Mutating a nanobody against the GTPase Era

The target is the GTP-binding protein Era from a Paracoccaceae bacterium: MQDKSDVRITAEIWIAAYRASLERQGIPIYINKAGDKSAGAILVKVSTTGGHASLYHRVPNMNGQRFWTIFDTNAQEVINETINKQCSFDPDLWVLEIEDPKGRHLLDEFNF

The starting nanobody, numbered sequentially along its chain: EVQLVESGGGLVQAGGSLRLSCVASGITISTLILAWYRQPPGNERDWVATIFDDLTDYADSVKGRFTVSRDNAKNTLYLQMNSLEPEDTATYYCWDYFNNIWGQGTLVTVSS

Predicted complex (target, then binder):
């Protein structure tokens, strides 16, 4: 079977499909910063109870497949500072925010 | 059981047109990222087009000649192929990103 690493999905298509999946489960998601519609990299902030958040980004594995992994988990303020720094370095970056007390994010269904 | 079934392939002269269909059963296509791929004889599978909702993207080799679309009422994905060239000869597959399910393929042969 062909793996998903060869799929050509624009950032815009990916984000639309991801938001639709979270909306179907009643999980709030926001676009905090829009990036490049074609090839912009995507950060996903998952806010949980207690003023903490996890920040996810996509990295290649040894086979060249991209997968989501934790960039950092910290207090909201620290995560926000990290995001601001990343955005200053890469103006094409997308920033999405999920609010869920259980930390649900569905990113394992969206590797590519 | 989720299934994708392609049809509409055949023999066509260069410059001609064909419309391929991919009928889905066991799942509703309106919630899916769907793609067309093609495998030329003796070669690896190549990405052709991707669709989610109203958003589309195309390989450079087919832009302006091919149009991907869907009919949610018929649960069917389409590929309209115009201005066909011998290099378009391939088995064409539809693919469901989320379930990683492929159709069985439909053969398109473009004669010069």
């Amino acid at each position: 079977m062909q793996d998903k690493s060869d799929v050509r999905i624009t950032a815009e298509i990916w984000i639309a499909a991801y938001r639709a999946s979270l909306e179907r489960q009643g999980i709030p998601i926001y676009i905090n910063k829009a990036g490049d519609k074609s090839a912009g990299a995507i950060l996903v902030k998952v806010s949980t109870t207690g003023g903490h958040a996890s920040l996810y980004h996509r990295v290649p594995n040894m086979n060249g497949q991209r997968f989501w992994t934790i960039f950092d988990t910290n207090a909201q303020e620290v995560i926000n500072e990290t995001i601001n720094k990343q955005c200053s370095f890469d103006p094409d970056l997308w920033v999405l925010e999920i609010e869920d007390p259980k930390g649900r994010h569905l990113l394992d269904e969206f590797n590519f | 059981e989720v299934q994708l079934v392609e049809s509409g392939g055949g023999l066509v002269q260069a410059g001609g047109s064909l419309r391929l269909s991919c009928v889905a059963s066991g799942i509703t296509i309106s919630t899916l990222i769907l793609a067309w791929y093609r495998q030329p004889p003796g070669n690896e599978r190549d990405w052709v087009a991707t669709i989610f909702d109203d958003l589309t993207d195309y390989a450079d080799s087919v832009k302006g000649r091919f149009t991907v679309s869907r009919d949610n009422a018929k649960n069917t994905l389409y590929l309209q192929m115009n201005s066909l060239e011998p290099e378009d000869t391939a088995t064409y597959y539809c693919w469901d990103y989320f379930n990683n399910i492929w159709g069985q393929g439909t053969l398109v042969t473009v004669s010069s």

All structures and outcomes here are computed from modelled interfaces rather than measured.

The first mutant is Leu55→Ser, in the binder's CDR2, where leucine rests against Glu12 and Ile13 on a target helix. It is predicted to grip the target far less firmly than the starting design, which remains the running best. No reliable bound arrangement emerges, probably because small, polar serine cannot replace leucine's nonpolar cover over that helix.

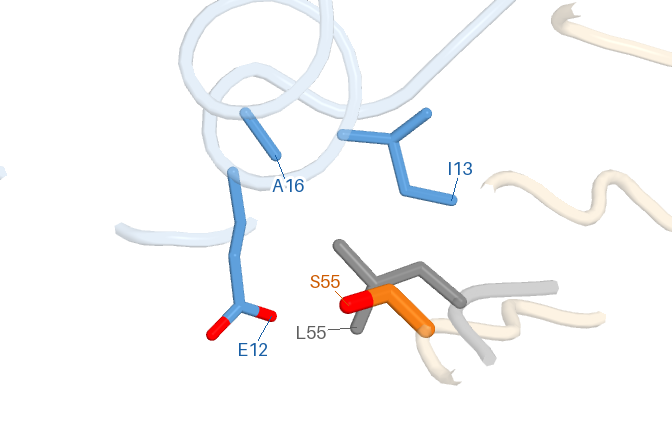
Leu55→Ser is shown with the old side chain in gray, the new one in orange, and the target's Glu12, Ile13 and Ala16 in blue. In every panel, a dashed line is a polar contact in that particular model; the text goes by what most predictions agree on, which may be fewer bonds.

Next door, the binder's Thr56 only grazes the target's Ile13. Carrying Thr56→Asn, the binder is essentially unchanged in predicted binding, so threonine stays. Asparagine makes the same glancing contact, suggesting that this side chain contributes little.

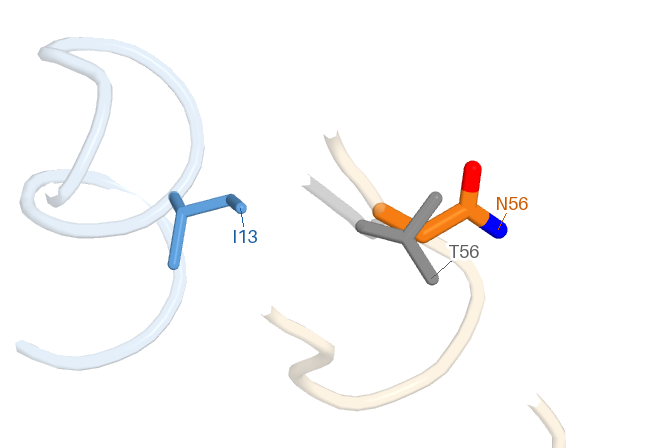
Thr56→Asn is shown beside the target's Ile13.

Asp57→Tyr alters a CDR2 residue that lies against Thr10, in the target loop leading into the helix. Predicted engagement falls sharply relative to the running best, and the mutation is dropped. The complex has no dependable placement; a bulky ring may fit poorly where a short, charged group sat.

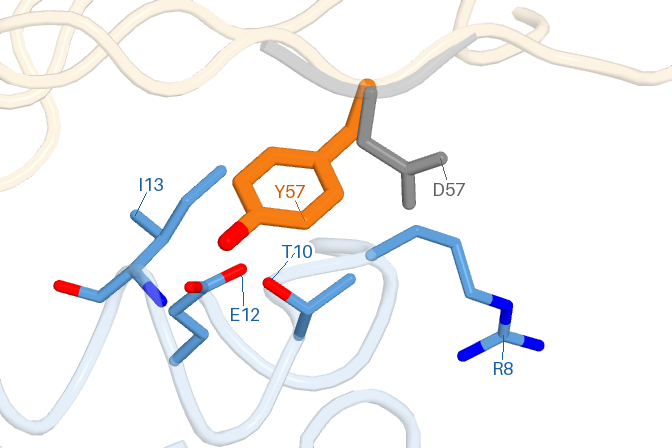
Asp57→Tyr is overlaid on the earlier design's pose, near the target's Arg8, Thr10, Glu12 and Ile13.

In CDR3, Tyr97→Phe removes a hydroxyl. The tyrosine touches the target's Lys4, Ile9 and Phe112, hydrogen-bonds to the backbone of Asn111, and uses its own backbone to bond to Lys4. The mutation has a neutral influence on predicted binding and is not kept. Phenylalanine meets the target's Lys4, Val7 and Phe112 without either bond, while the binder's Phe98 gains a backbone bond to Lys4 and its Tyr37 reaches the target's Gln2. These gains may offset the losses.

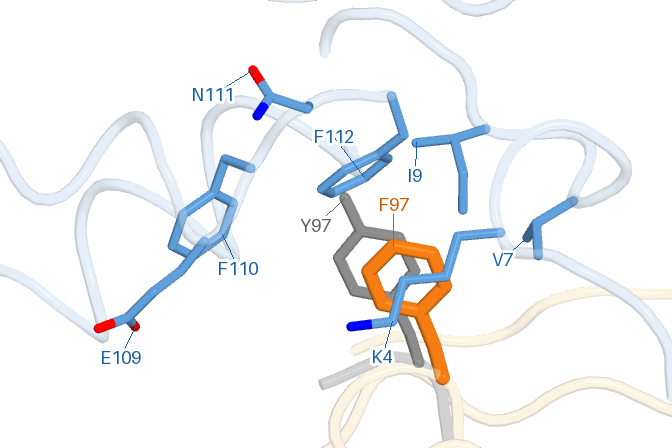
Tyr97→Phe is shown among target residues including Lys4, Val7, Ile9, Asn111 and Phe112.

Thr50→Leu replaces a CDR2 residue that hydrogen-bonds to the backbone of the target's Arg8. In predicted binding, it is a large step backward from the running best, and is discarded. No convincing complex forms in the model. Leucine has no hydroxyl to offer the target's backbone, and its extra bulk may also crowd the loop.

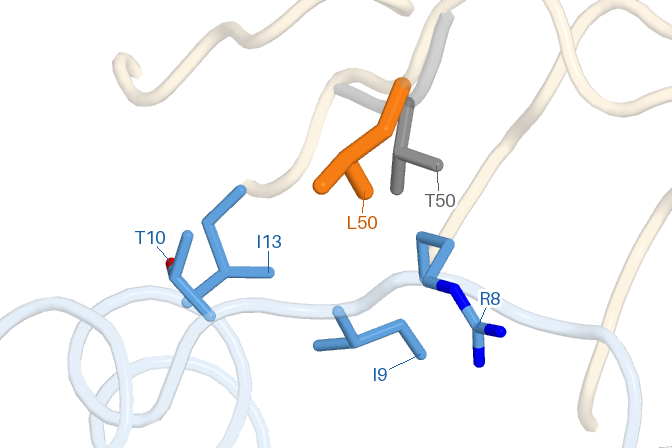
Thr50→Leu is overlaid on the earlier design's pose, beside the target's Arg8, Ile9, Thr10 and Ile13.

Phe52→Leu changes the CDR2 ring lying over the target's helical Ala16 and Ala17. The resulting binder is expected to hold the target much more weakly than the running best, so phenylalanine remains. Its docking becomes uncertain. Alanines leave a shallow, nonpolar patch on a helix, which a flat ring plausibly covers better than a branched chain.

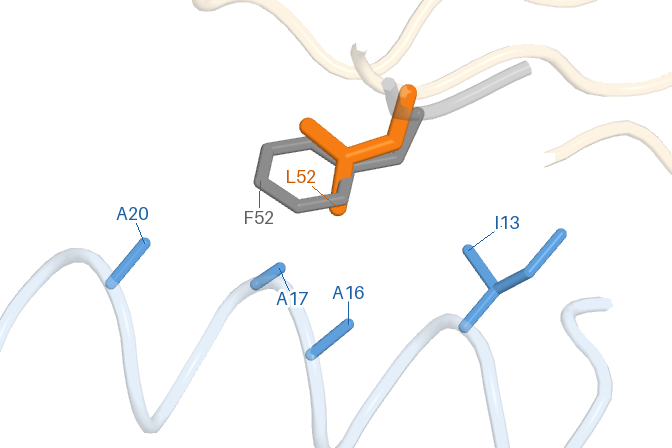
Phe52→Leu is shown against the target's Ile13, Ala16, Ala17 and Ala20.

Asp57→Ser returns to the binder position beside the target's Thr10. With it, predicted binding is impaired relative to the running best, and aspartate is retained. Serine only brushes the target's Arg8, Thr10 and Ile13. Since a small replacement also costs something, bulk is not the whole story: aspartate's shape or charge seems to matter, although no salt bridge appears.

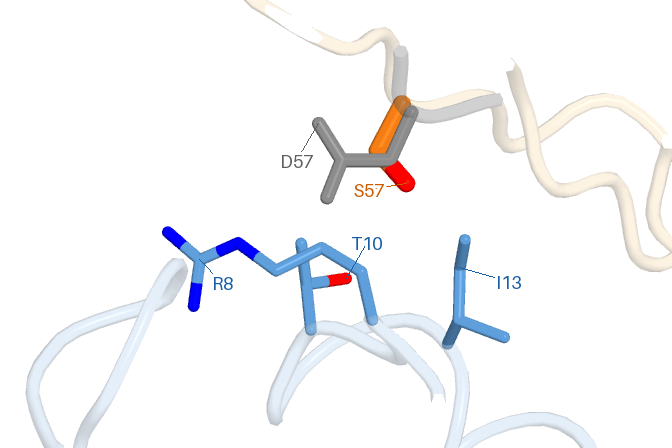
Asp57→Ser is shown near the target's Arg8, Thr10 and Ile13.

In CDR1, Ile33→Leu reshapes a side chain nestled against the target's Ile9, Ile13 and Ala17. Computed engagement is comparable to the running best, which stands. Leucine keeps both target isoleucines but loses Ala17, while the binder's Trp95 picks up the target's Phe112. This greasy patch apparently accepts either isomer.

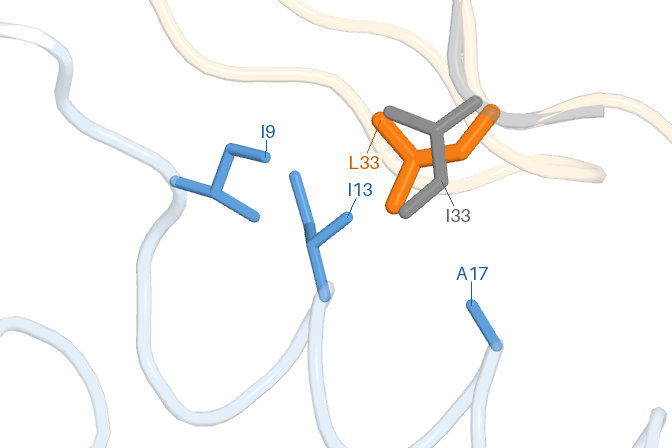
Ile33→Leu is shown with the target's Ile9, Ile13 and Ala17.

Thr56→Met puts a longer, nonpolar side chain at the binder position that skims the target's Ile13. Its influence on modelled binding is neutral, and it is left behind. Methionine also makes only fleeting contact, so this position probably lies too far toward the rim for polarity or length to count.

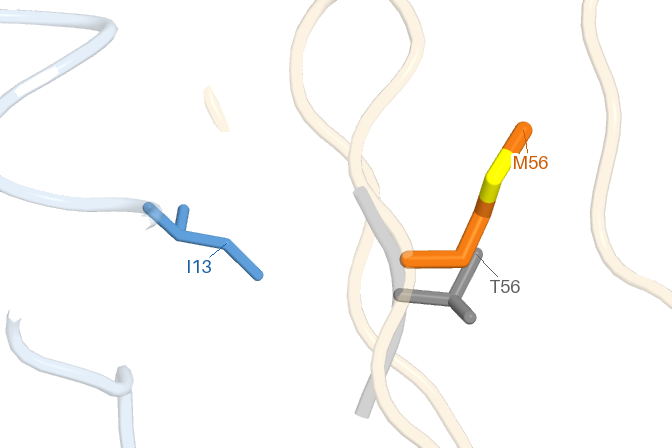
Thr56→Met is shown next to the target's Ile13.

Tyr97→Trp enlarges the CDR3 ring that contacts the target's Lys4, Ile9, Asn111 and Phe112. In predicted binding this is an improvement, and the mutant becomes the running best. Tryptophan gives up both hydrogen bonds but touches the target's Lys4, Val7, Ile9, Phe110 and Phe112. Better nonpolar contact with this cluster, drawn from both ends of the target chain, is a likely reason.

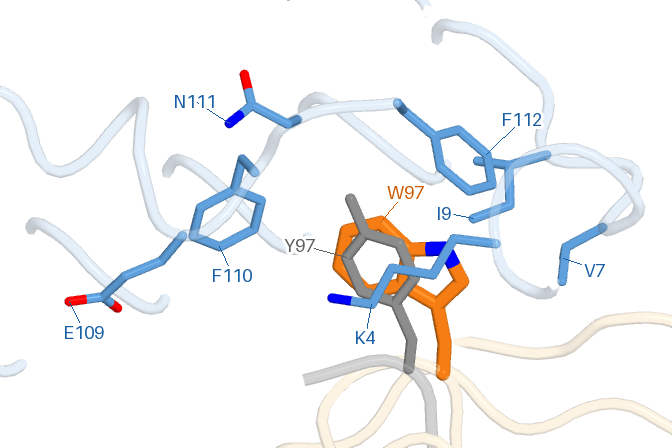
Tyr97→Trp is shown among target residues including Lys4, Val7, Ile9, Phe110 and Phe112.

With Trp97 in place, Phe52→Tyr adds a hydroxyl to the binder ring now covering the target's Ala16, Ala17 and Ala20. The mutant is predicted to grip less firmly than the running best and is set aside. Tyrosine keeps Ala16 and Ala17 but loses Ala20, and the binder's Thr31 parts from the target's Arg24. The hydroxyl may be hard to accommodate on a patch of methyl groups.

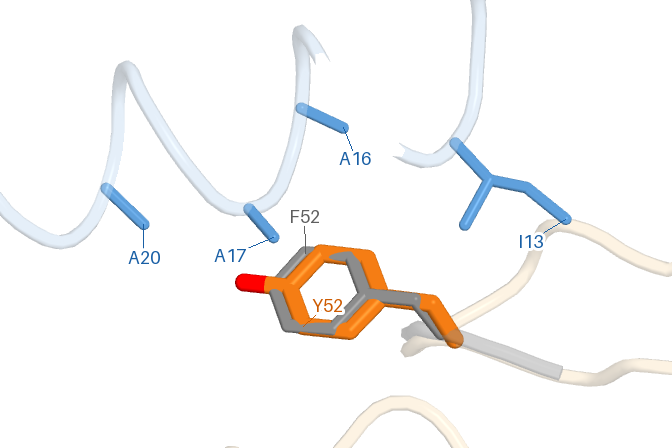
Phe52→Tyr is shown against the target's Ile13, Ala16, Ala17 and Ala20.

Trp97→Ile swaps the binder ring spanning the target's Lys4, Val7, Ile9, Phe110 and Phe112 for a compact, branched chain. Carrying it, the binder improves in predicted binding and takes over as the running best. Isoleucine touches Val7 and Phe112 and restores the backbone bond to Lys4. Elsewhere, the binder's Ile33 trades the target's Ile13 for Phe112, its Phe98 reaches the target's Glu109, and its Asn100 meets Lys4. The smaller residue may let its neighbours settle closer, making overall fit more important than its own reach.

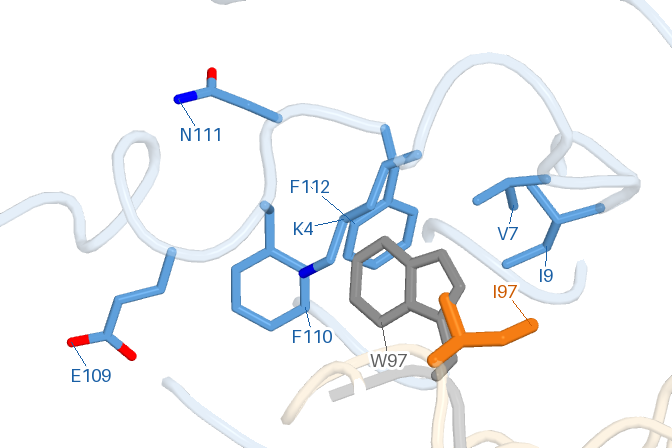
Trp97→Ile is shown among target residues including Lys4, Val7, Ile9, Phe110 and Phe112.

On this Ile97 background, Leu55→Ala trims the binder side chain resting on the target's Glu12 and Ile13. Modelled engagement is greatly reduced relative to the running best, so leucine stays. Alanine scarcely reaches Ile13. The binder's Thr50 gains contact with that residue, but its Trp95 loses the target's Lys4. Alanine is nonpolar yet fares poorly like serine, suggesting that leucine's size is essential.

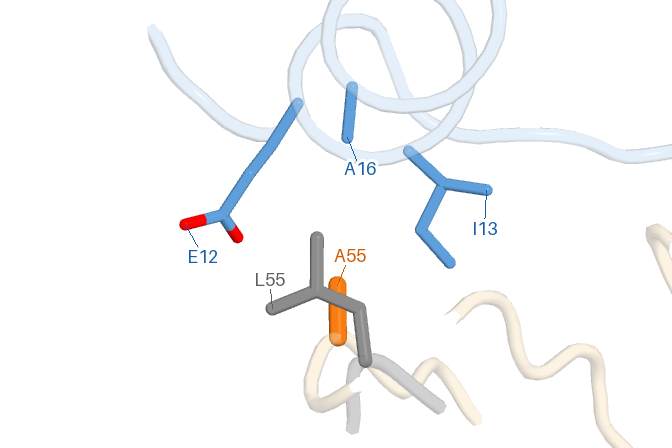
Leu55→Ala is shown beside the target's Glu12, Ile13 and Ala16.

Asn100→Lys changes a CDR3 residue that leans on the target's Lys4. The mutation disfavors predicted binding and is not adopted. The new lysine finds no lasting partner, and the binder's Trp95 contact and the backbone bonds from Ile97 and Phe98 to Lys4 all disappear. The binder's Ile33 and Ile97 do gain the target's Ile13 and Ile9, respectively. Repulsion between the two positive lysines could explain the losses.

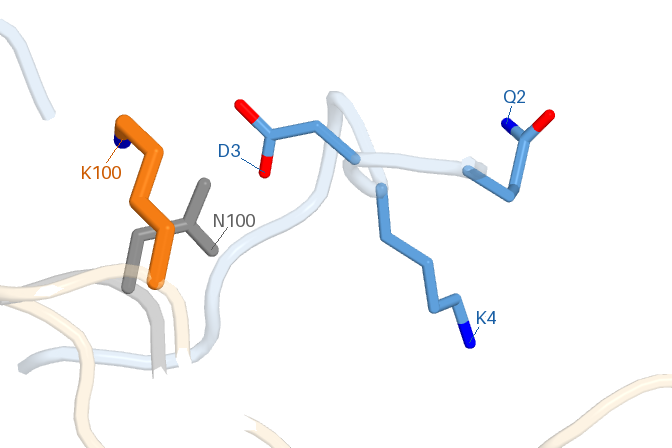
Asn100→Lys is shown near the target's Gln2, Asp3 and Lys4.

Phe98→Leu replaces a CDR3 ring that touches the target's Glu109 and Phe110, at a position whose backbone bonds to the target's Lys4. In computed binding it is a step forward, giving a new running best. Leucine preserves that bond and the Phe110 contact while exchanging Glu109 for Phe112, and the binder's Thr50 gains the target's Ile13. Two phenylalanines probably make better company for a hydrophobic side chain than a glutamate does.

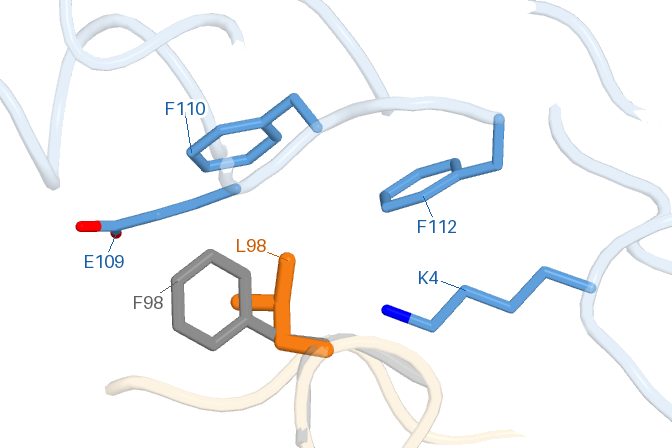
Phe98→Leu is shown with the target's Lys4, Glu109, Phe110 and Phe112.

With Ile97 and Leu98 carried forward, Asp57→Leu places a similarly branched but nonpolar residue at the binder position against the target's Thr10. This binder is predicted to grip far less firmly than the running best, and is not kept. The model finds no trustworthy binding arrangement. Together with tyrosine and serine, the result points to a preference for the carboxylate, though the contacts do not show why.

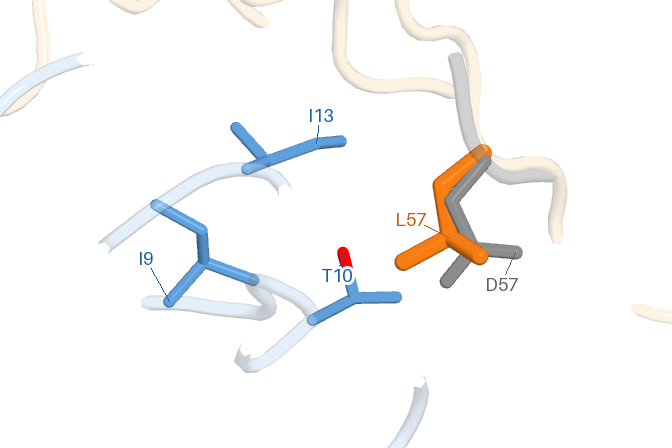
Asp57→Leu is overlaid on the earlier design's pose, near the target's Ile9, Thr10 and Ile13.

The best design overall combines Ile97 and Leu98, has a confidently modelled interface, and is predicted to bind far better than the start: EVQLVESGGGLVQAGGSLRLSCVASGITISTLILAWYRQPPGNERDWVATIFDDLTDYADSVKGRFTVSRDNAKNTLYLQMNSLEPEDTATYYCWDILNNIWGQGTLVTVSS

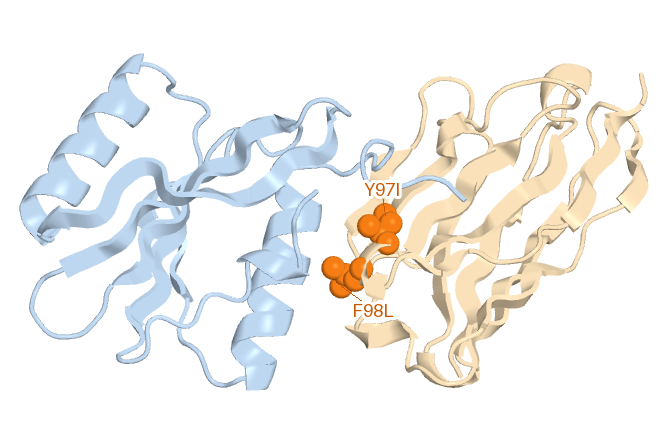
The whole final complex shows the target in pale blue and the binder in pale orange, with side chains that differ from the start as orange spheres.

Against this target, the predictions favor nonpolar cover along the helix. That means phenylalanine at binder position 52 over the target's Ala16, Ala17 and Ala20, leucine at 55 against the target's Glu12 and Ile13, and isoleucine or leucine at 33 near the target's Ile9. Along the preceding loop they favor short polar residues, with the binder's Thr50 bonding to the backbone of the target's Arg8 and its Asp57 beside the target's Thr10. In CDR3 they favor branched aliphatic residues at 97 and 98, which meet the target's Val7, Phe110 and Phe112 while their backbones bond to its Lys4. Binder position 56 appears tolerant. The changes to avoid, on these predictions, are shrinking Leu55, exchanging Phe52 for leucine or tyrosine, putting leucine at 50, removing the carboxylate at 57, and placing lysine at 100 next to the target's Lys4.